# Tuning a minibinder against a CheW-like protein

The target, a CheW-like domain-containing protein from unclassified Zetaproteobacteria: MPGRRCKETGYMTSSCVEKSCVDMLMFHIGDMRFSVDISLVCKVLPLVALQQLPDAPDYLAGVMNVHGENVPVVDLVYRLNLPCRQAYKVSACIILCEIDGARAGFIADDVDQIESIDLDAVQLQTLFHSQKPPLLGMVESTSGMAAWLALDAVLGIDFSLPDDYLANDYHAIFHAFSNPAL

The starting design, a 68-residue minibinder: GERNIFLEPIELPNYKPKVFMKYRYDEETGDLEVKILSANGKIVLTEEEYKELIEQAKKNVEELLKNQ

The predicted pose of the binder on its target:
């Protein structure tokens, strides 16, 4: 039986027209706008004090405990080599995500909105030289252009790639902290 | 004063897409601002549904502060 992707809700007009749309959470760091597939987002938390790890990579902001689980928190400024230099304010937040049972967070200055994005309108970027680029493309939001995160690549998880590709800069660290030892 | 940002998933009757409640809480004043975020920006709540969401937001803030 064929699935219906735009099936009815109490708040939406029924539609049988299949679209290649993704609901995205829009957020920003400084002047830079980003988006992430909201189906991967569990919740957004206030920026809390993080446990620092000696000799951790620059892009690991720290570790937080979420209901007994140690969750790594990635600093996208360092992970993506962004030009933003200012320390995060206490009003910043952590976007908690989950991909196939692995949890991690990343820091944002604020969460802006959720938008449905037509994938046919995404501007793909093919200039990245990595085997798994951290961005899927640029999307036009109501607030301007936003970089669509390849969340699994940012967090070091890619189930579609060979094991040697999965051993990139942050994969082993993310995996180790997603399965806490204690 | 400075405010905390909380974004919690919520379930609405008859609406399947993921919906989040964004709120800011000012610990100094006790002020709570609440917004509903969804891909459909035209979600309309009854007065009773809105009251229930506000009460849930207050509970979530209390729980979060207790678990810090």
């Amino acid at each position: 039986m064929p699935g219906r992707r735009c099936k009815e809700t109490g708040y939406m007009t029924s539609s049988c027209v299949e679209k290649s749309c993704v609901d995205m959470l829009m957020f920003h760091i400084g002047d830079m706008r980003f988006s992430v597939d909201i189906s991967l987002v569990c919740k957004v938390l206030p920026l809390v004090a993080l446990q620092q790890l000696p000799d951790a990579p620059d892009y690991l902001a720290g570790v937080m405990n979420v209901h007994g689980e140690n969750v790594p928190v990635v600093d996208l400024v360092y992970r993506l080599n962004l030009p933003c230099r200012q320390a995060y304010k206490v009003s910043a937040c952590i976007i908690l995500c989950e991909i196939d049972g692995a949890r991690a967070g990343f820091i944002a200055d604020d969460v802006d909105q959720i938008e449905s994005i037509d994938l046919d309108a995404v501007q793909l970027q093919t200039l990245f030289h990595s085997q798994k680029p951290p961005l899927l493309g640029m999307v036009e939001s109501t607030s301007g252009m936003a970089a669509w995160l390849a969340l699994d690549a940012v967090l070091g998880i890619d189930f579609s790639l060979p094991d040697d590709y999965l051993a990139n800069d942050y994969h082993a660290i993310f995996h180790a902290f997603s399965n806490p030892a204690l | 004063g400075e405010r905390n940002i909380f974004l919690e998933p919520i379930e609405l009757p008859n609406y399947k897409p993921k919906v989040f409640m964004k709120y800011r809480y000012d610990e100094e004043t006790g002020d709570l601002e609440v917004k509903i975020l969804s891909a459909n920006g035209k979600i309309v709540l009854t007065e009773e549904e809105y009251k229930e969401l506000i009460e849930q937001a207050k509970k979530n803030v209390e729980e979060l502060l207790k678990n810090q």

The site lies mostly on the target's β-strands. It offers hydrophobic side chains at Leu25, Ile38, Val44, Pro46, Val111 and Ile114, with the acidic Asp110 alongside. The starting binder lays its first strand against the target's Val44 and Pro46, and its second against Ile38, Ile114 and Asp110. Several binder residues also meet the target's Tyr11.

All structures and outcomes here are computed, not measured. Each step makes one or two mutations in the working design, the best one so far, and is compared with it.

Step 1. Problem: Does the Leu64→Glu variant retain, exceed or fall short of the starting design's binding? Solution: It is predicted to retain it. Leu64, on the binder's helix, only grazes the target's Pro46, and glutamate finds no lasting partner. Binder residues 7, 18 and 20 also lose their packing against the target's Val111, Ile38 and Val41, respectively, at little apparent cost. The starting design remains the working design.

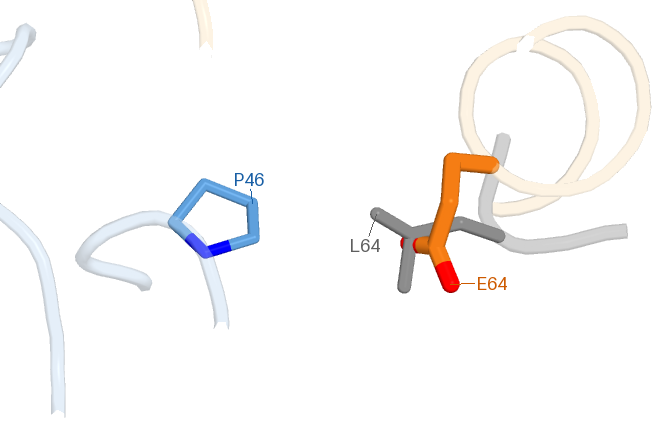
Leu64→Glu beside the target's Pro46, with the old side chain in gray, the new one in orange and target residues in blue. Throughout, dashed lines are the polar contacts of just the one model drawn; only those that persist from model to model count as bonds in the text.

Step 2. Problem: Does Arg24→His compromise binding? Solution: No, predicted binding is intact. Arg24, on the binder's second strand, forms a salt bridge with the target's Asp110, which the shorter, mostly neutral histidine gives up. The pose shifts, and the binder's Lys22 gains packing against the target's Val111. That may compensate, or the bridge may simply be worth little. With no gain, the mutation is left behind.

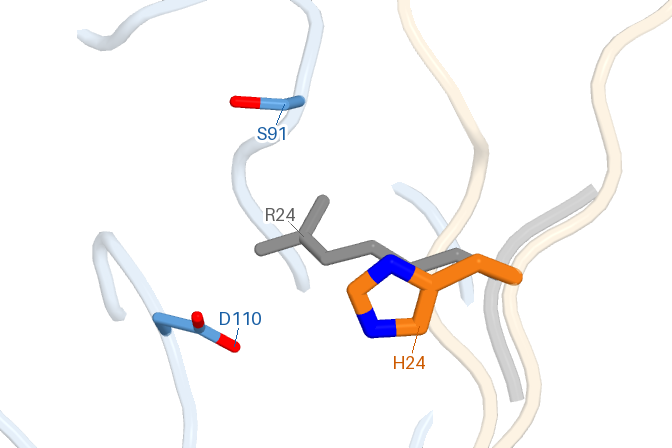
Arg24→His with the target's Ser91 and Asp110.

Step 3. Problem: If Asn4→Asp/Leu12→Ile were adopted, would it be worth keeping? Solution: No, predicted binding declines steeply. On the binder's first strand, Asn4 rests against the target's Pro46 and Leu12 against its Tyr11. The variant cannot be placed reliably on the target, so its new contacts are unknown. A negative charge near the target's Asp110 could be unwelcome, as could isoleucine's different branching, but the two effects cannot be separated.

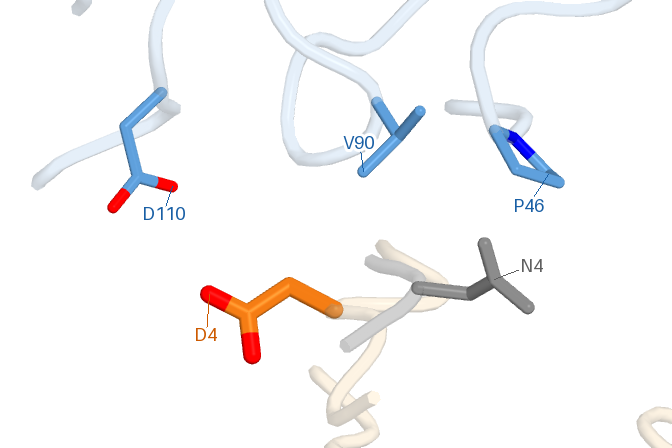
Asn4→Asp with the target's Pro46, Val90 and Asp110.

Step 4. Problem: Does Asn14→Leu/Leu45→Met match, beat or trail the working design? Solution: It is predicted to trail it. Both residues sit in binder loops and only brush the target's Tyr11, yet the variant has no convincing bound arrangement. Such faint contacts do not explain the loss. One or both mutations may disturb the shape of a loop, and neither is kept.

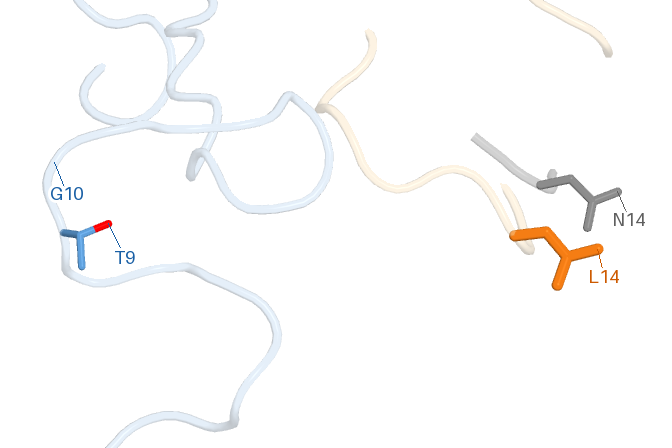
Asn14→Leu near the target's Thr9 and Gly10.

Step 5. Problem: Does Leu7→Arg/Phe20→Val harm binding? Solution: Yes, the predicted damage is severe. Leu7, on the binder's first strand, nestles against the target's Leu25, Val44 and Val111 and makes a backbone hydrogen bond with Val44. Phe20, on the second strand, covers the target's Ile38, Val41 and Ile114. The variant's placement becomes uncertain. Arginine brings a charge to an oily patch and valine is much smaller than phenylalanine, so either could be responsible.

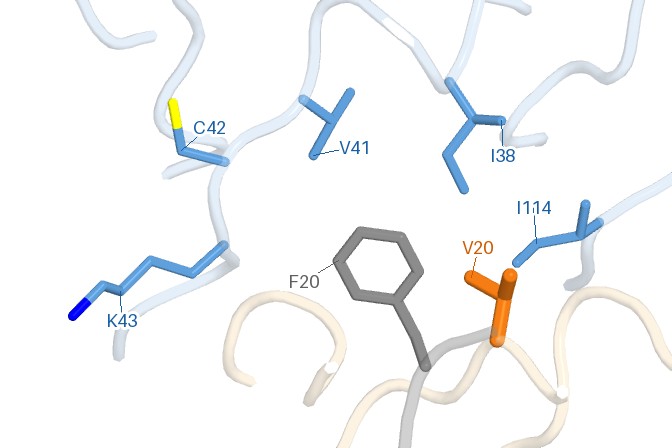
Phe20→Val, laid onto the earlier design's pose, with the target's Ile38, Val41, Cys42, Lys43 and Ile114.

Step 6. Problem: Would Leu37→Val be worth adopting? Solution: No, modelled binding declines with it. Leu37 extends from the binder's third strand to the target's Ile114, and with valine no dependable pose emerges. Valine is hydrophobic and well suited to strands, but it is one carbon shorter, so the likely trouble is reach. Leucine stays.

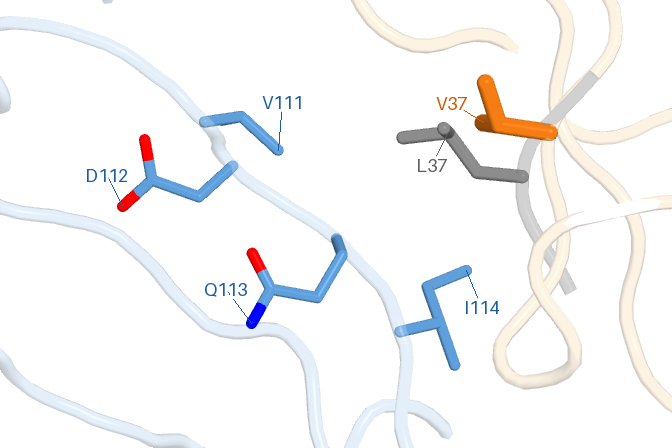
Leu37→Val, laid onto the earlier design's pose, with the target's Val111, Asp112, Gln113 and Ile114.

Step 7. Problem: How does the Lys22→Tyr variant compare with the working design? Solution: It falls short in predicted binding. Lys22, on the binder's second strand, forms a salt bridge with the target's Asp110 and a hydrogen bond to the backbone of its Val111. Tyrosine has neither the charge nor the flexibility, and the variant does not dock convincingly. Since step 2 tolerated losing the other bridge to Asp110, Lys22 appears to be the more important partner, and it stays.

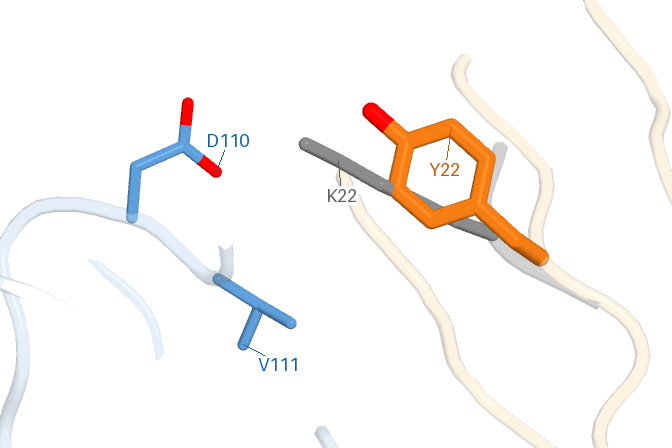
Lys22→Tyr with the target's Asp110 and Val111.

Step 8. Problem: Is binding compromised by Pro13→Asp/Leu37→Ala? Solution: Yes, and heavily, in the prediction. The binder's Pro13 lies in a loop and hardly meets the target's Tyr11, while Leu37 leans on the target's Ile114. No trustworthy complex results. Alanine shortens position 37 even more than valine does, which fits the argument about reach, but removing proline may also loosen the loop. The blame cannot be divided.

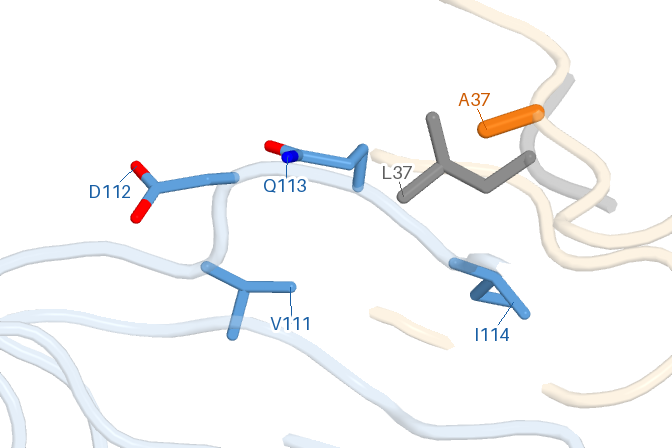
Leu37→Ala, laid onto the earlier design's pose, with the target's Val111, Asp112, Gln113 and Ile114.

Step 9. Problem: If Leu12→Lys were adopted, would it earn its place? Solution: No, binding is expected to decline. The binder's Leu12 presents a compact hydrophobic surface to the target's Tyr11, and with lysine the binder's position is poorly defined. A flexible, charged chain may fit less well against the ring or within the binder itself. The working design is still the starting one.

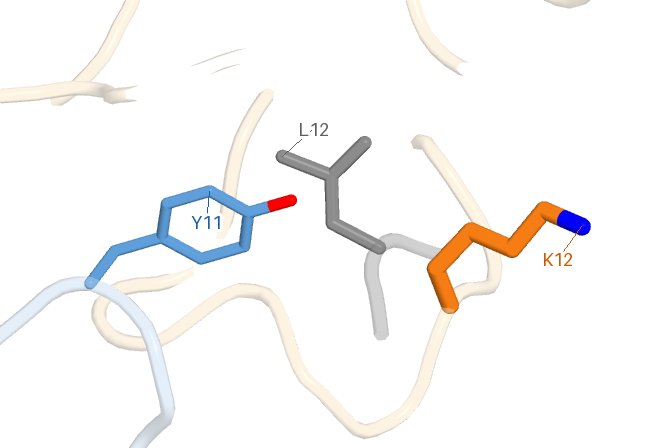
Leu12→Lys, laid onto the earlier design's pose, with the target's Tyr11.

Step 10. Problem: Does Leu7→Met retain, exceed or fall short of the working design's binding? Solution: It is predicted to exceed it. Methionine keeps the packing against the target's Leu25 and Val44 and the backbone bond to Val44, though it lets go of Val111. The pose shifts: the binder's Lys22 now lies against Val111, while Lys18 loses its packing on the target's Ile38 and Phe20 on Val41. An unbranched, flexible hydrophobic chain may let the strand settle more comfortably, though the contacts alone show no obvious gain. Met7 joins the working design.

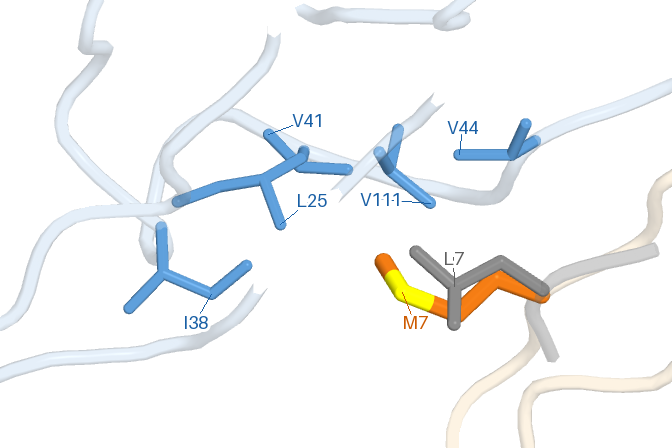
Leu7→Met with the target's Leu25, Ile38, Val41, Val44 and Val111.

Step 11. Problem: Does Phe20→Met/Leu37→Tyr weaken binding? Solution: Yes, modelled binding drops sharply. These binder residues both press on the target's Ile114, and Phe20 also reaches Ile38. The variant has no credible docked pose. Moving the aromatic ring from one position to the other evidently does not preserve the fit, although this step cannot say which mutation does the harm.

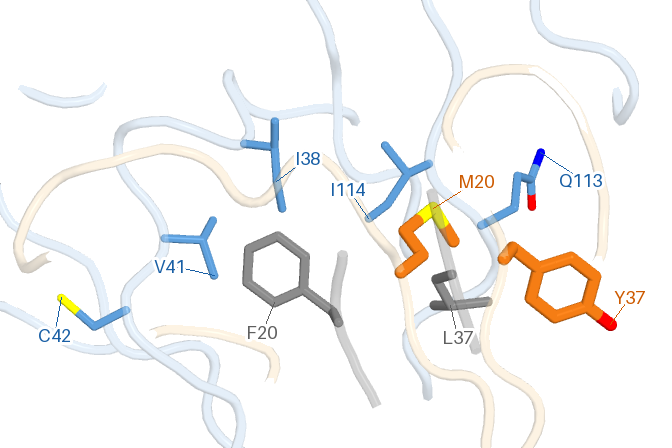
Phe20→Met/Leu37→Tyr, laid onto the earlier design's pose, with the target's Ile38, Val41, Cys42, Gln113 and Ile114.

Step 12. Problem: Would Pro17→Glu be worth keeping? Solution: Yes, predicted binding improves greatly. Position 17 lies in the loop before the binder's second strand, and neither proline nor glutamate makes lasting contact with the target, so contacts do not explain the result. Replacing proline frees the backbone, which might help the following strand line up, but that is conjecture. Glu17 is carried forward with Met7.

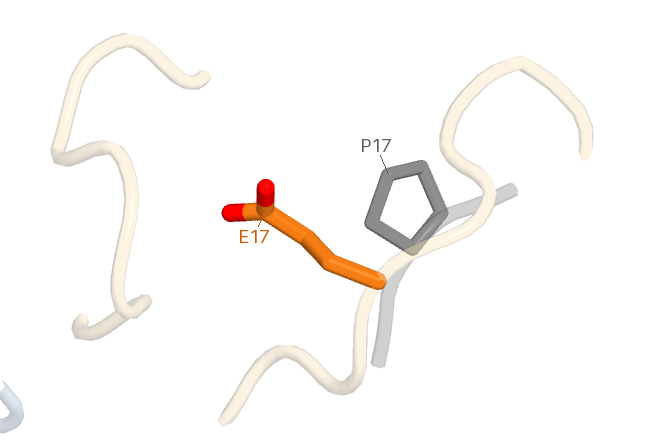
Pro17→Glu, with no target residue close enough to be drawn.

Step 13. Problem: Does the Phe20→Leu variant equal, surpass or lag behind the working design? Solution: It lags far behind in the prediction. The binder's Phe20 spans the target's Ile38 and Ile114, and with leucine the pose becomes unreliable. This time the position changes alone, so hydrophobicity by itself seems insufficient. A broad, flat ring probably bridges the two isoleucines in a way leucine cannot.

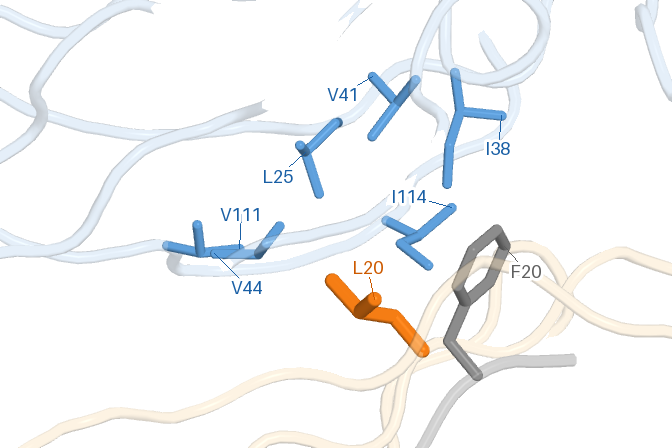
Phe20→Leu with the target's Leu25, Ile38, Val41, Val44, Val111 and Ile114.

Step 14. Problem: Does Phe20→Tyr compromise binding? Solution: Yes, predicted binding suffers, though less than with leucine. Tyrosine still packs against the target's Ile38 and Ile114, so the ring appears to hold the pose. The contacts do not show the penalty, but the added hydroxyl may be poorly accommodated in these hydrophobic surroundings. Phenylalanine stays.

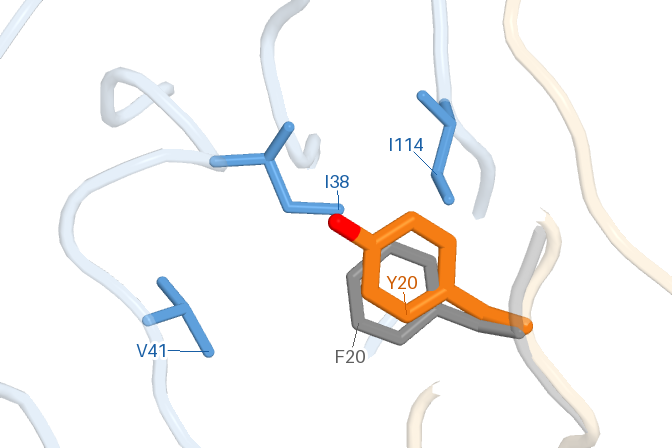
Phe20→Tyr with the target's Ile38, Val41 and Ile114.

Step 15. Problem: If Arg3→Ser/Leu64→Phe were adopted, would binding benefit? Solution: Yes, it is predicted to improve. On the binder's first strand, arginine and serine alike only skim the target's Ser91. On the helix, Leu64 by now packs against the target's Pro46, and phenylalanine keeps that contact while adding Val48. The wider hydrophobic cover is a plausible cause, but neither mutation is tested alone. Both enter the working design.

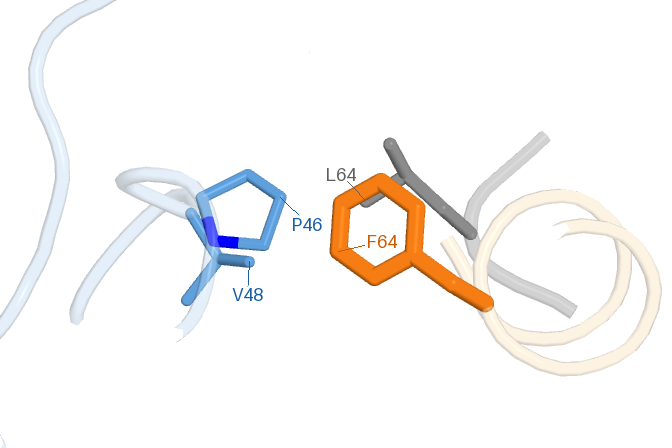
Leu64→Phe with the target's Pro46 and Val48.

Step 16. Problem: Does Lys18→Arg hold, raise or lower the working design's binding? Solution: Predicted binding holds about level. In the working design, this binder loop lysine just brushes the target's Ser39, whereas arginine donates hydrogen bonds to the backbone of the target's Ile38 and Val41. Such bonds may do little more than replace bonds to water. The mutation is not kept.

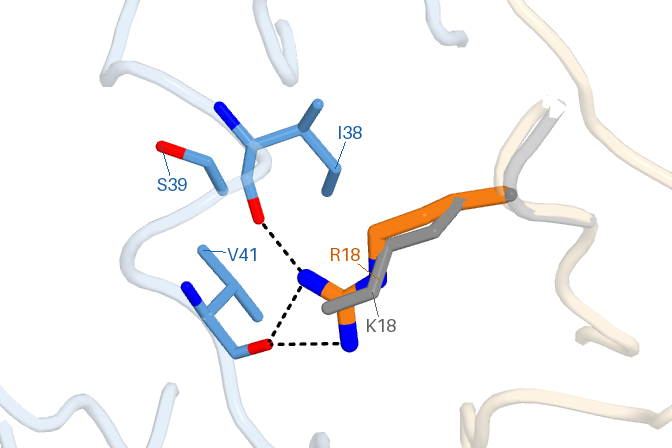
Lys18→Arg with the target's Ile38, Ser39 and Val41.

The best design overall comes from step 15 and carries Arg3→Ser/Leu7→Met/Pro17→Glu/Leu64→Phe. It is predicted to bind far better than the start, with a confidently modelled interface.

Its sequence: GESNIFMEPIELPNYKEKVFMKYRYDEETGDLEVKILSANGKIVLTEEEYKELIEQAKKNVEEFLKNQ

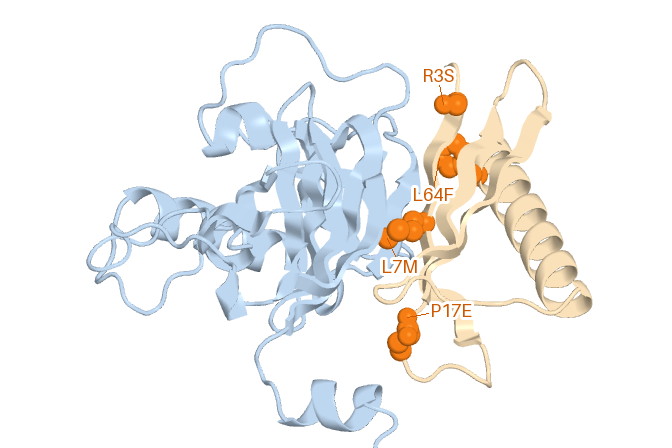
The final complex, with the target in pale blue, the binder in pale orange and side chains that differ from the start as orange spheres.

So what does this target want from a binder? The predictions favor a strand that hydrogen-bonds to the backbone of the target's Val44, with a flexible hydrophobic side chain at binder position 7, methionine over leucine, against the target's Leu25 and Val44. They favor phenylalanine at binder position 20 across the target's Ile38 and Ile114, with leucine at 37 also reaching Ile114, and lysine at 22 to engage the target's Asp110 and Val111. The target's Pro46 is covered by the binder's Asn4, Phe6 and Phe64, the last extending to Val48 and favored together with Ser3. Away from the contacts, glutamate is strongly preferred to proline at binder position 17.

The predictions argue against trading the binder's Phe20 for leucine or tyrosine, shortening Leu37, replacing Lys22 with tyrosine or putting lysine at position 12. They give little reward for the second salt bridge from Arg24 or for extra hydrogen bonds from position 18.